# Substitutions in a minibinder against an XRE family regulator

The target is an XRE family transcriptional regulator from the Microgenomates group, or possibly one domain of it.

Target sequence: MDKKEWEVQAKKFGRKLAMLRTERKVTQEDLSWGMQVDRTYISLLERGLRNPTLKRLWQISKVLKVPLTELVKF

Starting binder sequence: EDEPVIRALARMVDASSDDELFNRLAGMLRDDYALYFIFAFASIRDADRARRLHRRLRAYLRDDGDRAGLDFLARETMRALS

Co-folded model of the target and the binder:
């Protein structure tokens, strides 16, 4: 996979994350508290500027109550 | 609604031996391609295969959070196959 493809996927994931979070009425701060990360990290994820690890994807899945497989469908 | 990437990953999973699949999956984790890793692992269509790869990948990982994420993904994958 080339680097440009990853950037496209990171942006798609970021938009999906914002949508799922907002649908569940979870603020960026709420999510950051649930994951024990800085709110800036959530902002970077939603802007497509960070690639999440498996650990972080699992934490998001727990807080938002969304299966891991659903998180990555965009 | 299937993305072309998702279909390509599913074909790769079906076409790979266990050793080839392990190497590709471990490579995705090493290279921080966790989104693709989840697609590929969830594309495994045989429960025994999923269990075998889960065990090997768990041993490969060093971070407890990554192991927990893998355990959760493996449960999701095997539930979908039952």
């Amino acid at each position: 996979m080339d680097k440009k493809e990853w950037e496209v996927q990171a942006k798609k994931f970021g938009r999906k994350l914002a949508m799922l979070r907002t649908e569940r009425k979870v603020t960026q701060e709420d999510l950051s508290w649930g994951m024990q990360v800085d709110r800036t990290y959530i902002s970077l994820l939603e802007r497509g500027l960070r690639n999440p690890t498996l650990k972080r994807l699992w934490q998001i899945s727990k807080v938002l109550k969304v299966p891991l497989t659903e998180l990555v469908k965009f | 609604e299937d993305e072309p990437v998702i279909r390509a990953l599913a074909r790769m999973v079906d076409a790979s031996s266990d050793d080839e699949l392990f190497n590709r999956l471990a490579g995705m984790l090493r290279d921080d391609y966790a989104l693709y890793f989840i697609f590929a692992f969830a594309s495994i269509r045989d429960a025994d295969r999923a269990r075998r790869l889960h065990r090997r990948l768990r041993a490969y990982l060093r971070d407890d959070g990554d192991r927990a994420g893998l355990d959760f993904l493996a449960r999701e994958t095997m539930r979908a196959l039952s």

Every structure and effect described here is a computed prediction, not a measurement.

## Helix 5 and the approach to helix 3

The first design carries Glu76Val in the binder's helix 5 and is predicted to bind far less well than its parent, the starting sequence. Glu76 lies against the target's Pro67 and Leu68, with hydrogen bonds to the backbone of Leu68 and Thr69 and to the Thr69 side chain. The variant cannot be placed reliably on the target. A valine side chain makes no hydrogen bonds, so the likely cause is the loss of a polar anchor.

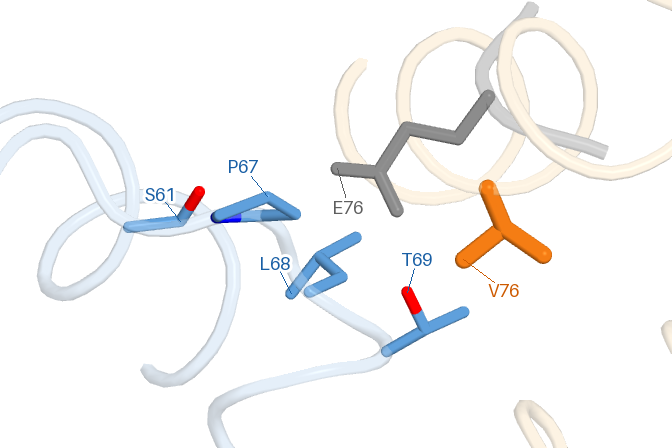
Glu76Val laid onto the parent's pose near target Pro67, Leu68 and Thr69, with the old side chain gray, the new one orange and target residues blue. These views use one predicted model apiece and draw its polar contacts as dashes; a bond that most other predictions lack is treated as absent in the text.

Tyr33Val and Asp63Glu, both in binder loops, are evaluated together, and the predicted effect is unfavorable. Tyr33 touches the target's Trp6 and hydrogen-bonds to it, whereas valine keeps only the packing. Asp63 grazes the target's Lys55, and glutamate finds no lasting partner. This design alone cannot divide the loss between the substitutions.

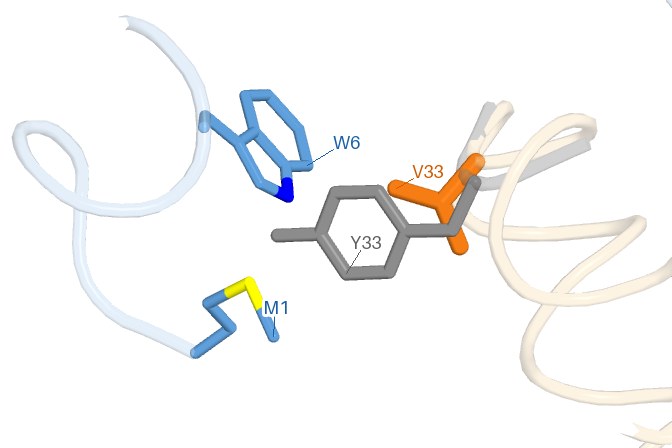
Tyr33Val beside target Met1 and Trp6.

The Tyr36His variant has a predicted affinity similar to the parent's. In binder helix 3, tyrosine rests on the target's Met1 and Gln9, while the smaller histidine meets Trp6 instead. One aromatic ring's contacts may compensate for the other's, and the parent keeps Tyr36.

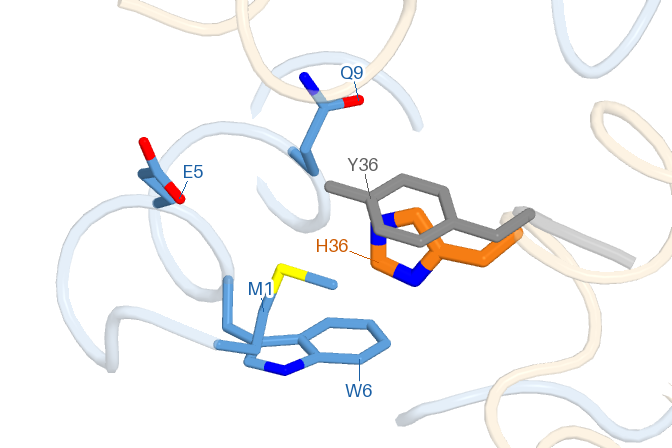
Tyr36His among target Met1, Glu5, Trp6 and Gln9.

Leu73Phe, in binder helix 5, produces much looser modelled binding than the parent. Either side chain touches the target's Leu68, but with phenylalanine present, the binder's Glu76 loses its contact with target Pro67 and its hydrogen bonds to the backbone of Leu68 and Thr69. The bulkier ring probably displaces this anchor, one helical turn away. A substitution can preserve its own contact and still disturb a neighbor's.

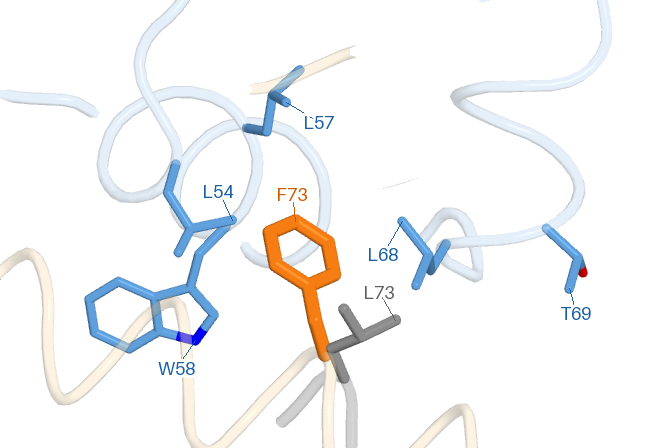
Leu73Phe with target Leu54, Leu57, Trp58, Leu68 and Thr69.

## The hydrophobic center and its flanks

For Ile38Val, in binder helix 3, the predicted consequence for complex formation is a gain. Isoleucine reaches the target's Leu54, Leu57, Leu68 and Val72, while valine touches only Leu68 and Val72. The contacts alone do not explain the improvement, though a slightly smaller hydrophobic side chain may let the helix settle more comfortably. This design becomes the parent.

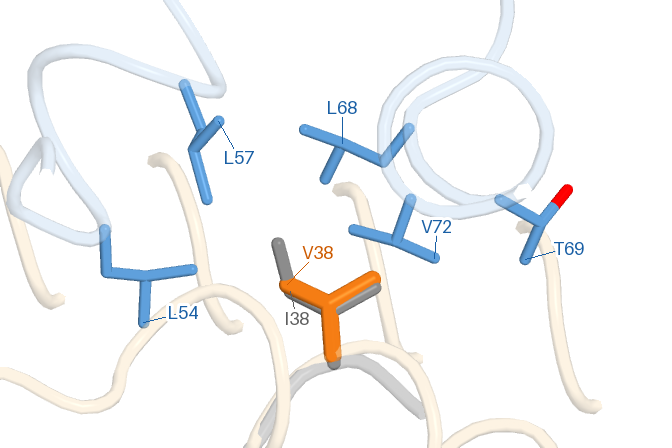
Ile38Val facing target Leu54, Leu57, Leu68 and Val72.

Swapped into the new parent, Asp2Asn leaves predicted binding about the same. In the binder's N-terminal loop, Asp2 touches the target's Lys12 and forms a salt bridge with it. Neutral asparagine instead hydrogen-bonds to the backbone of target Val72 and Phe74 and rests against Phe74. The exchange appears even, and the substitution is not carried forward here.

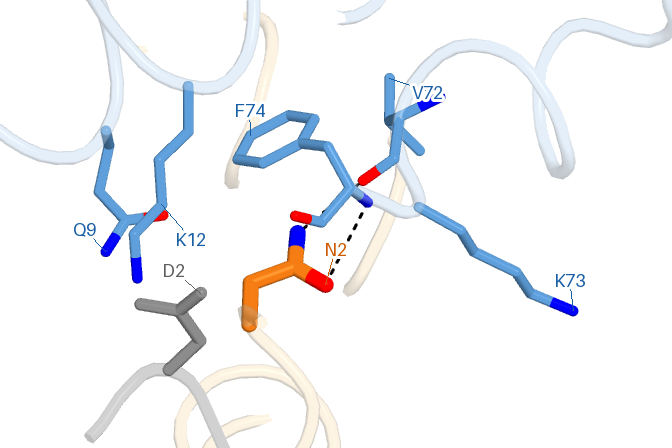
Asp2Asn near target Lys12, Val72 and Phe74.

A design carrying both Asp2Trp and Glu76Met is predicted to fall far short of the parent. Tryptophan trades the salt bridge to target Lys12 for packing against Phe74, and methionine holds no stable contact. The binder's Tyr36 also loses a hydrogen bond to target Glu5, and its Val38 parts from target Leu68. Losing the glutamate anchor is a plausible cause, given Glu76Val, but the tryptophan may contribute.

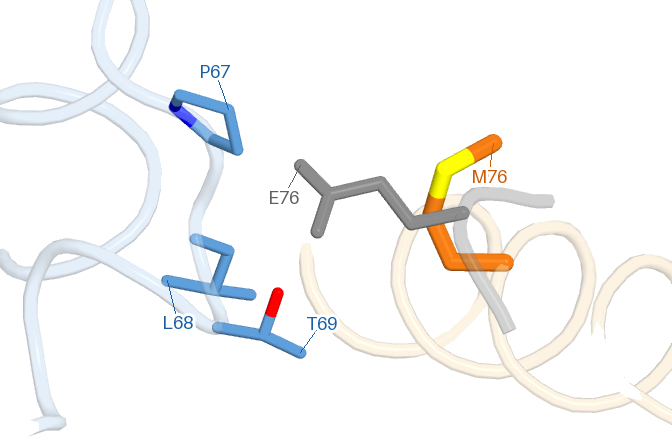
Glu76Met beside target Pro67, Leu68 and Thr69.

When Leu29Pro and Glu76Asp are assessed together, the prediction is strongly unfavorable. Proline, which tends to disrupt helices, gives up the contact between binder helix 2 and target Leu54. Aspartate keeps glutamate's charge but is shorter, retaining only the hydrogen bond to the target's Leu68 backbone.

Other binder residues shift too: Asp32 gains contacts with target Trp6 and Asn51, Tyr33 moves from target Trp6 to Leu54, and Tyr36 leaves target Glu5 and Gln9. Either substitution could account for the damage.

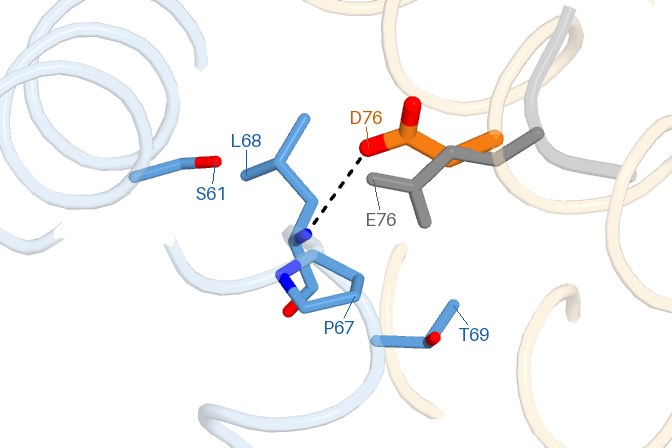
Glu76Asp with target Ser61, Pro67, Leu68 and Thr69.

## Around the target's Leu54 and aromatic residues

The predicted affinity of the Tyr33Asn variant is close to the parent's. In this parent, the loop tyrosine lies against target Met1 and Trp6 and hydrogen-bonds to the target backbone at Met1 and Asp2. Asparagine keeps only the Trp6 contact, and the binder's Leu29 separates from target Leu54. Neither the ring nor its hydrogen bonds seem essential, although Tyr33 stays in the parent.

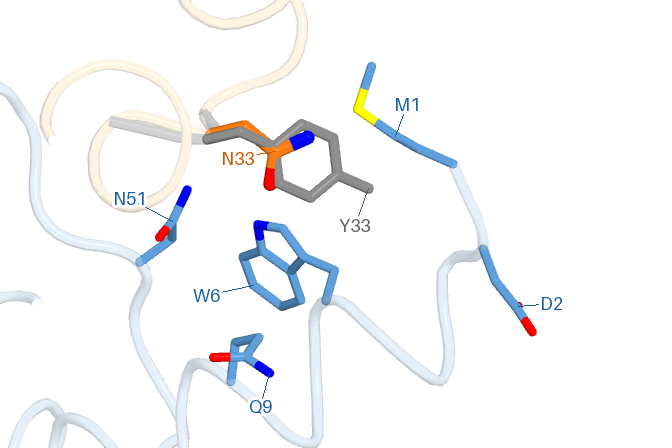
Tyr33Asn near target Met1, Asp2 and Trp6.

Compared with the parent, Phe37Arg in binder helix 3 gives far weaker predicted binding. Phenylalanine covers the target's Leu54, whereas the arginine variant yields no dependable arrangement of the complex. Placing a charge against a nonpolar leucine is probably costly, because arginine must shed water without gaining a polar partner.

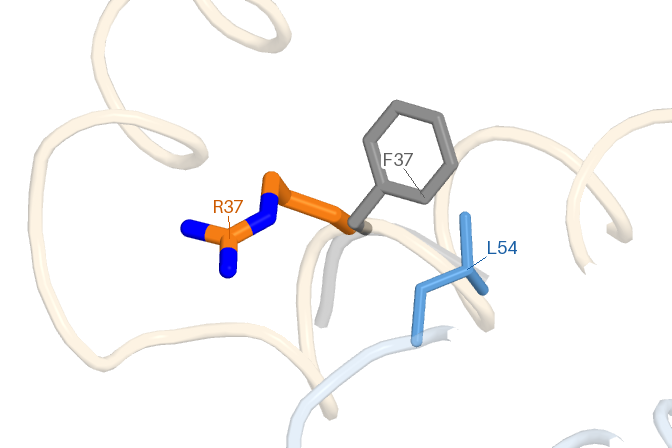
Phe37Arg next to target Leu54.

Ala68Leu, in binder helix 5, makes essentially no difference to predicted complex formation. Both side chains rest on the target's Trp58, and the variant loses the hydrogen bond from binder Tyr36 to target Glu5. There seems to be room for leucine, but it reaches no new partner, and alanine is retained.

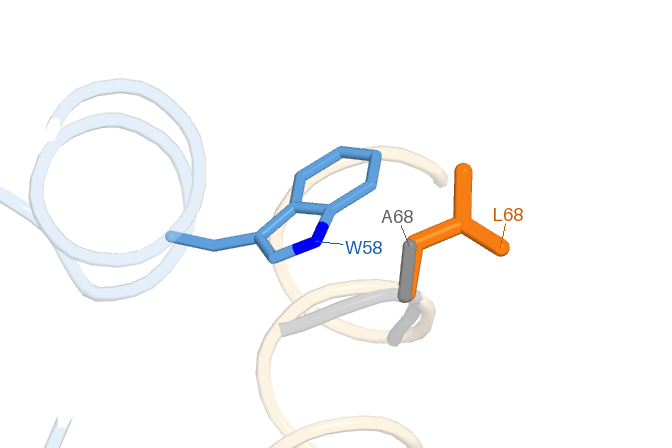
Ala68Leu beside target Trp58.

Introduced into binder helix 3, Phe39Met boosts predicted binding. Phenylalanine touches only the target's Val72, while methionine reaches both Val72 and Phe74. Its flexible chain may follow this hydrophobic surface better than a rigid ring can. The binder's Asp2 loses its packing against target Lys12, but the design, now carrying Val38 and Met39, becomes the parent.

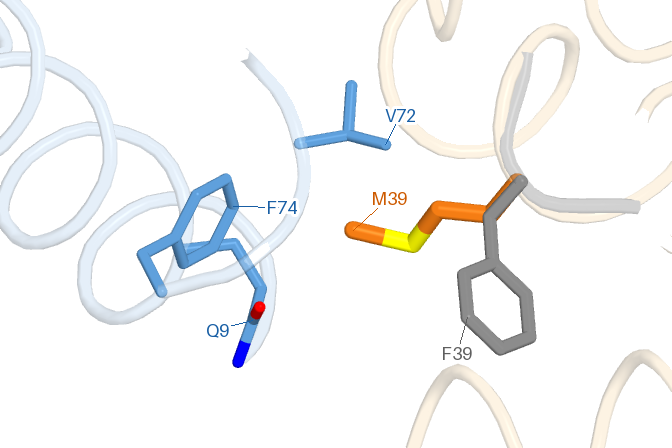
Phe39Met with target Gln9, Val72 and Phe74.

## Helix 5, its preceding loop and the binder's N terminus

With Gly69Leu in helix 5, the binder is predicted to underperform its parent. Glycine only brushes the target's Leu54, Trp58 and Leu68, whereas leucine sits against Leu54 and Trp58. The binder's Val5 and Ala34 gain contacts with target Gln9 and Leu54, respectively, but its Asp66 loses a hydrogen bond to the backbone of target Lys55. Added packing does not guarantee a better design.

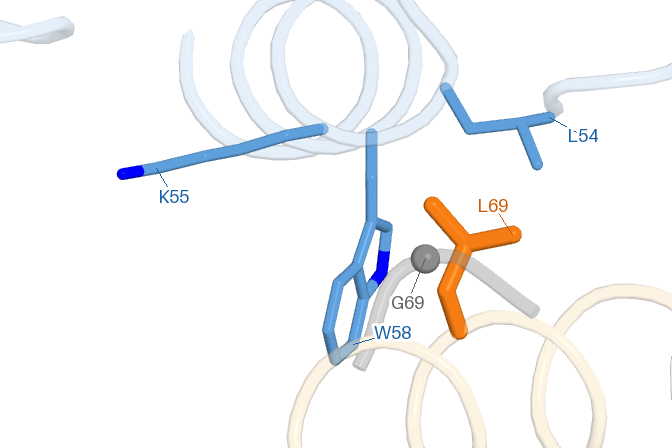
Gly69Leu facing target Leu54, Lys55 and Trp58.

Gly69Ile is evaluated at the same position, and its predicted effect is neutral. Isoleucine contacts target Leu54, Lys55 and Trp58. The binder's Val5 and Ala34 make the same gains as before and its Leu35 reaches target Phe74, while its Phe37 and Ala68 leave target Leu54 and Trp58, respectively. The binder's Asp66 loses its hydrogen bond here too, so that loss alone cannot explain why leucine fares worse. Glycine stays.

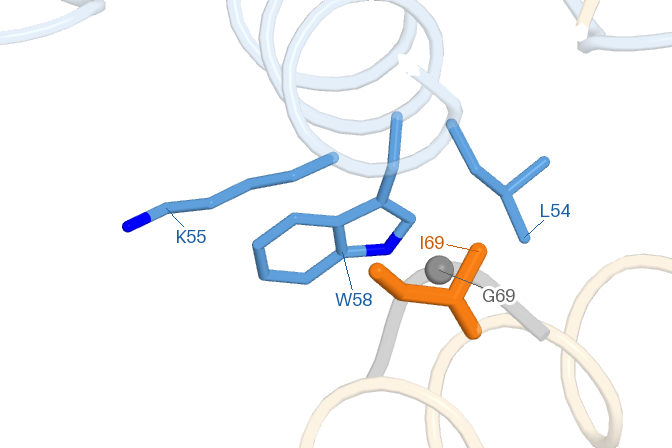
Gly69Ile facing target Leu54, Lys55 and Trp58.

The variant with Asp63Glu alone has a computed affinity similar to the parent's and is not kept. The loop's faint contact with target Lys55 disappears, binder Ala34 gains target Leu54, and binder Tyr33 leaves target Met1. This tolerance points to Tyr33Val as the likelier cause of the earlier paired loss, although the parents differ.

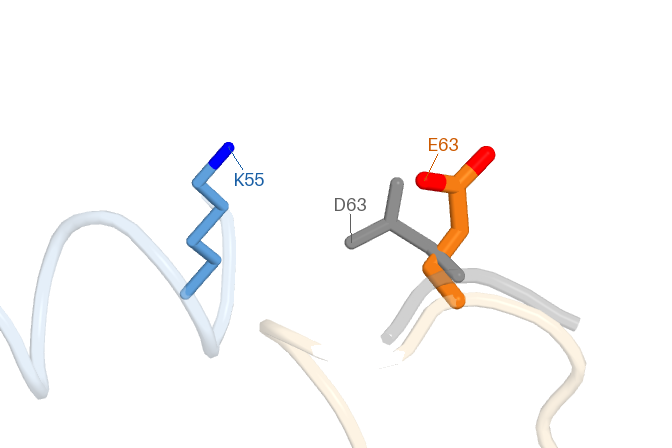
Asp63Glu near target Lys55.

Together, Asp2Asn and Phe72Gln produce tighter predicted binding than the parent. The binder's Asp2 has no lasting contact in this parent, whereas asparagine rests on target Phe74 and hydrogen-bonds to the backbone of Val72 and Phe74. Its own backbone also bonds to that of Phe74. In helix 5, Phe72 touches target Trp58 and Leu68, and glutamine keeps only Leu68. Nearby, binder Glu76 gains packing against target Thr69, while binder Leu73 leaves target Leu68.

Asp2Asn alone is neutral in an earlier parent and Phe72Gln is never tested alone, so neither can take the credit. Both are carried forward.

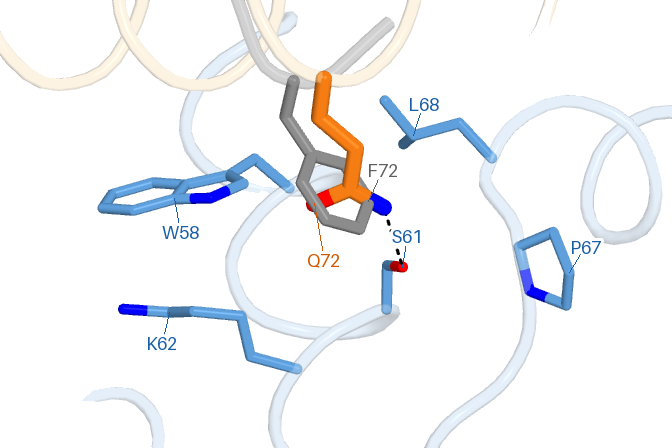
Phe72Gln with target Trp58, Ser61, Pro67 and Leu68.

## The whole interface

The best design combines Asp2Asn, Ile38Val, Phe39Met and Phe72Gln. It is predicted to bind far better than the start, and its interface is modelled with confidence.

Final binder sequence: ENEPVIRALARMVDASSDDELFNRLAGMLRDDYALYFVMAFASIRDADRARRLHRRLRAYLRDDGDRAGLDQLARETMRALS

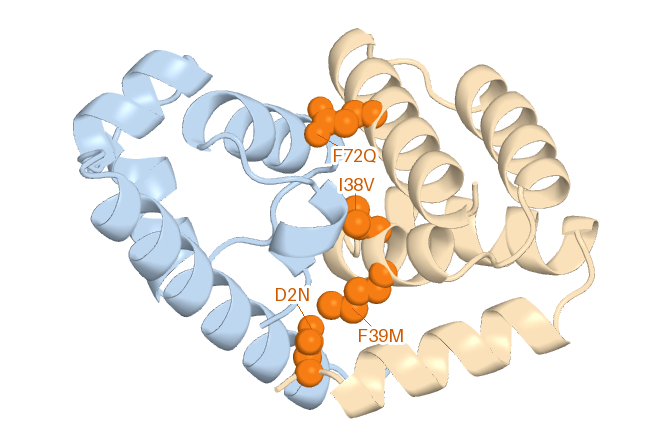
The final complex, with the target pale blue, the binder pale orange and side chains that differ from the start as orange spheres.

The predictions favor a hydrophobic face on binder helix 3, where fit seems to matter more than bulk. Phe37 covers target Leu54, a compact Val38 meets target Leu68 and Val72, and a flexible Met39 spans target Val72 and Phe74. The binder's Leu35, never varied, lies against target Phe13, Pro52, Leu57 and Phe74.

Beside this face, they favor glutamate at binder position 76, long enough to hydrogen-bond with both Leu68 and Thr69 of the target. Asparagine at binder position 2 and glutamine at 72 are favored as a pair, while positions 33, 36, 63 and 68 each tolerate a substitution without benefit.

In the binder, the predictions argue against replacing Glu76, putting arginine at 37, or enlarging position 73 to phenylalanine or 69 to leucine. Proline at 29 and valine at 33 also warrant caution, though each appears only alongside another substitution.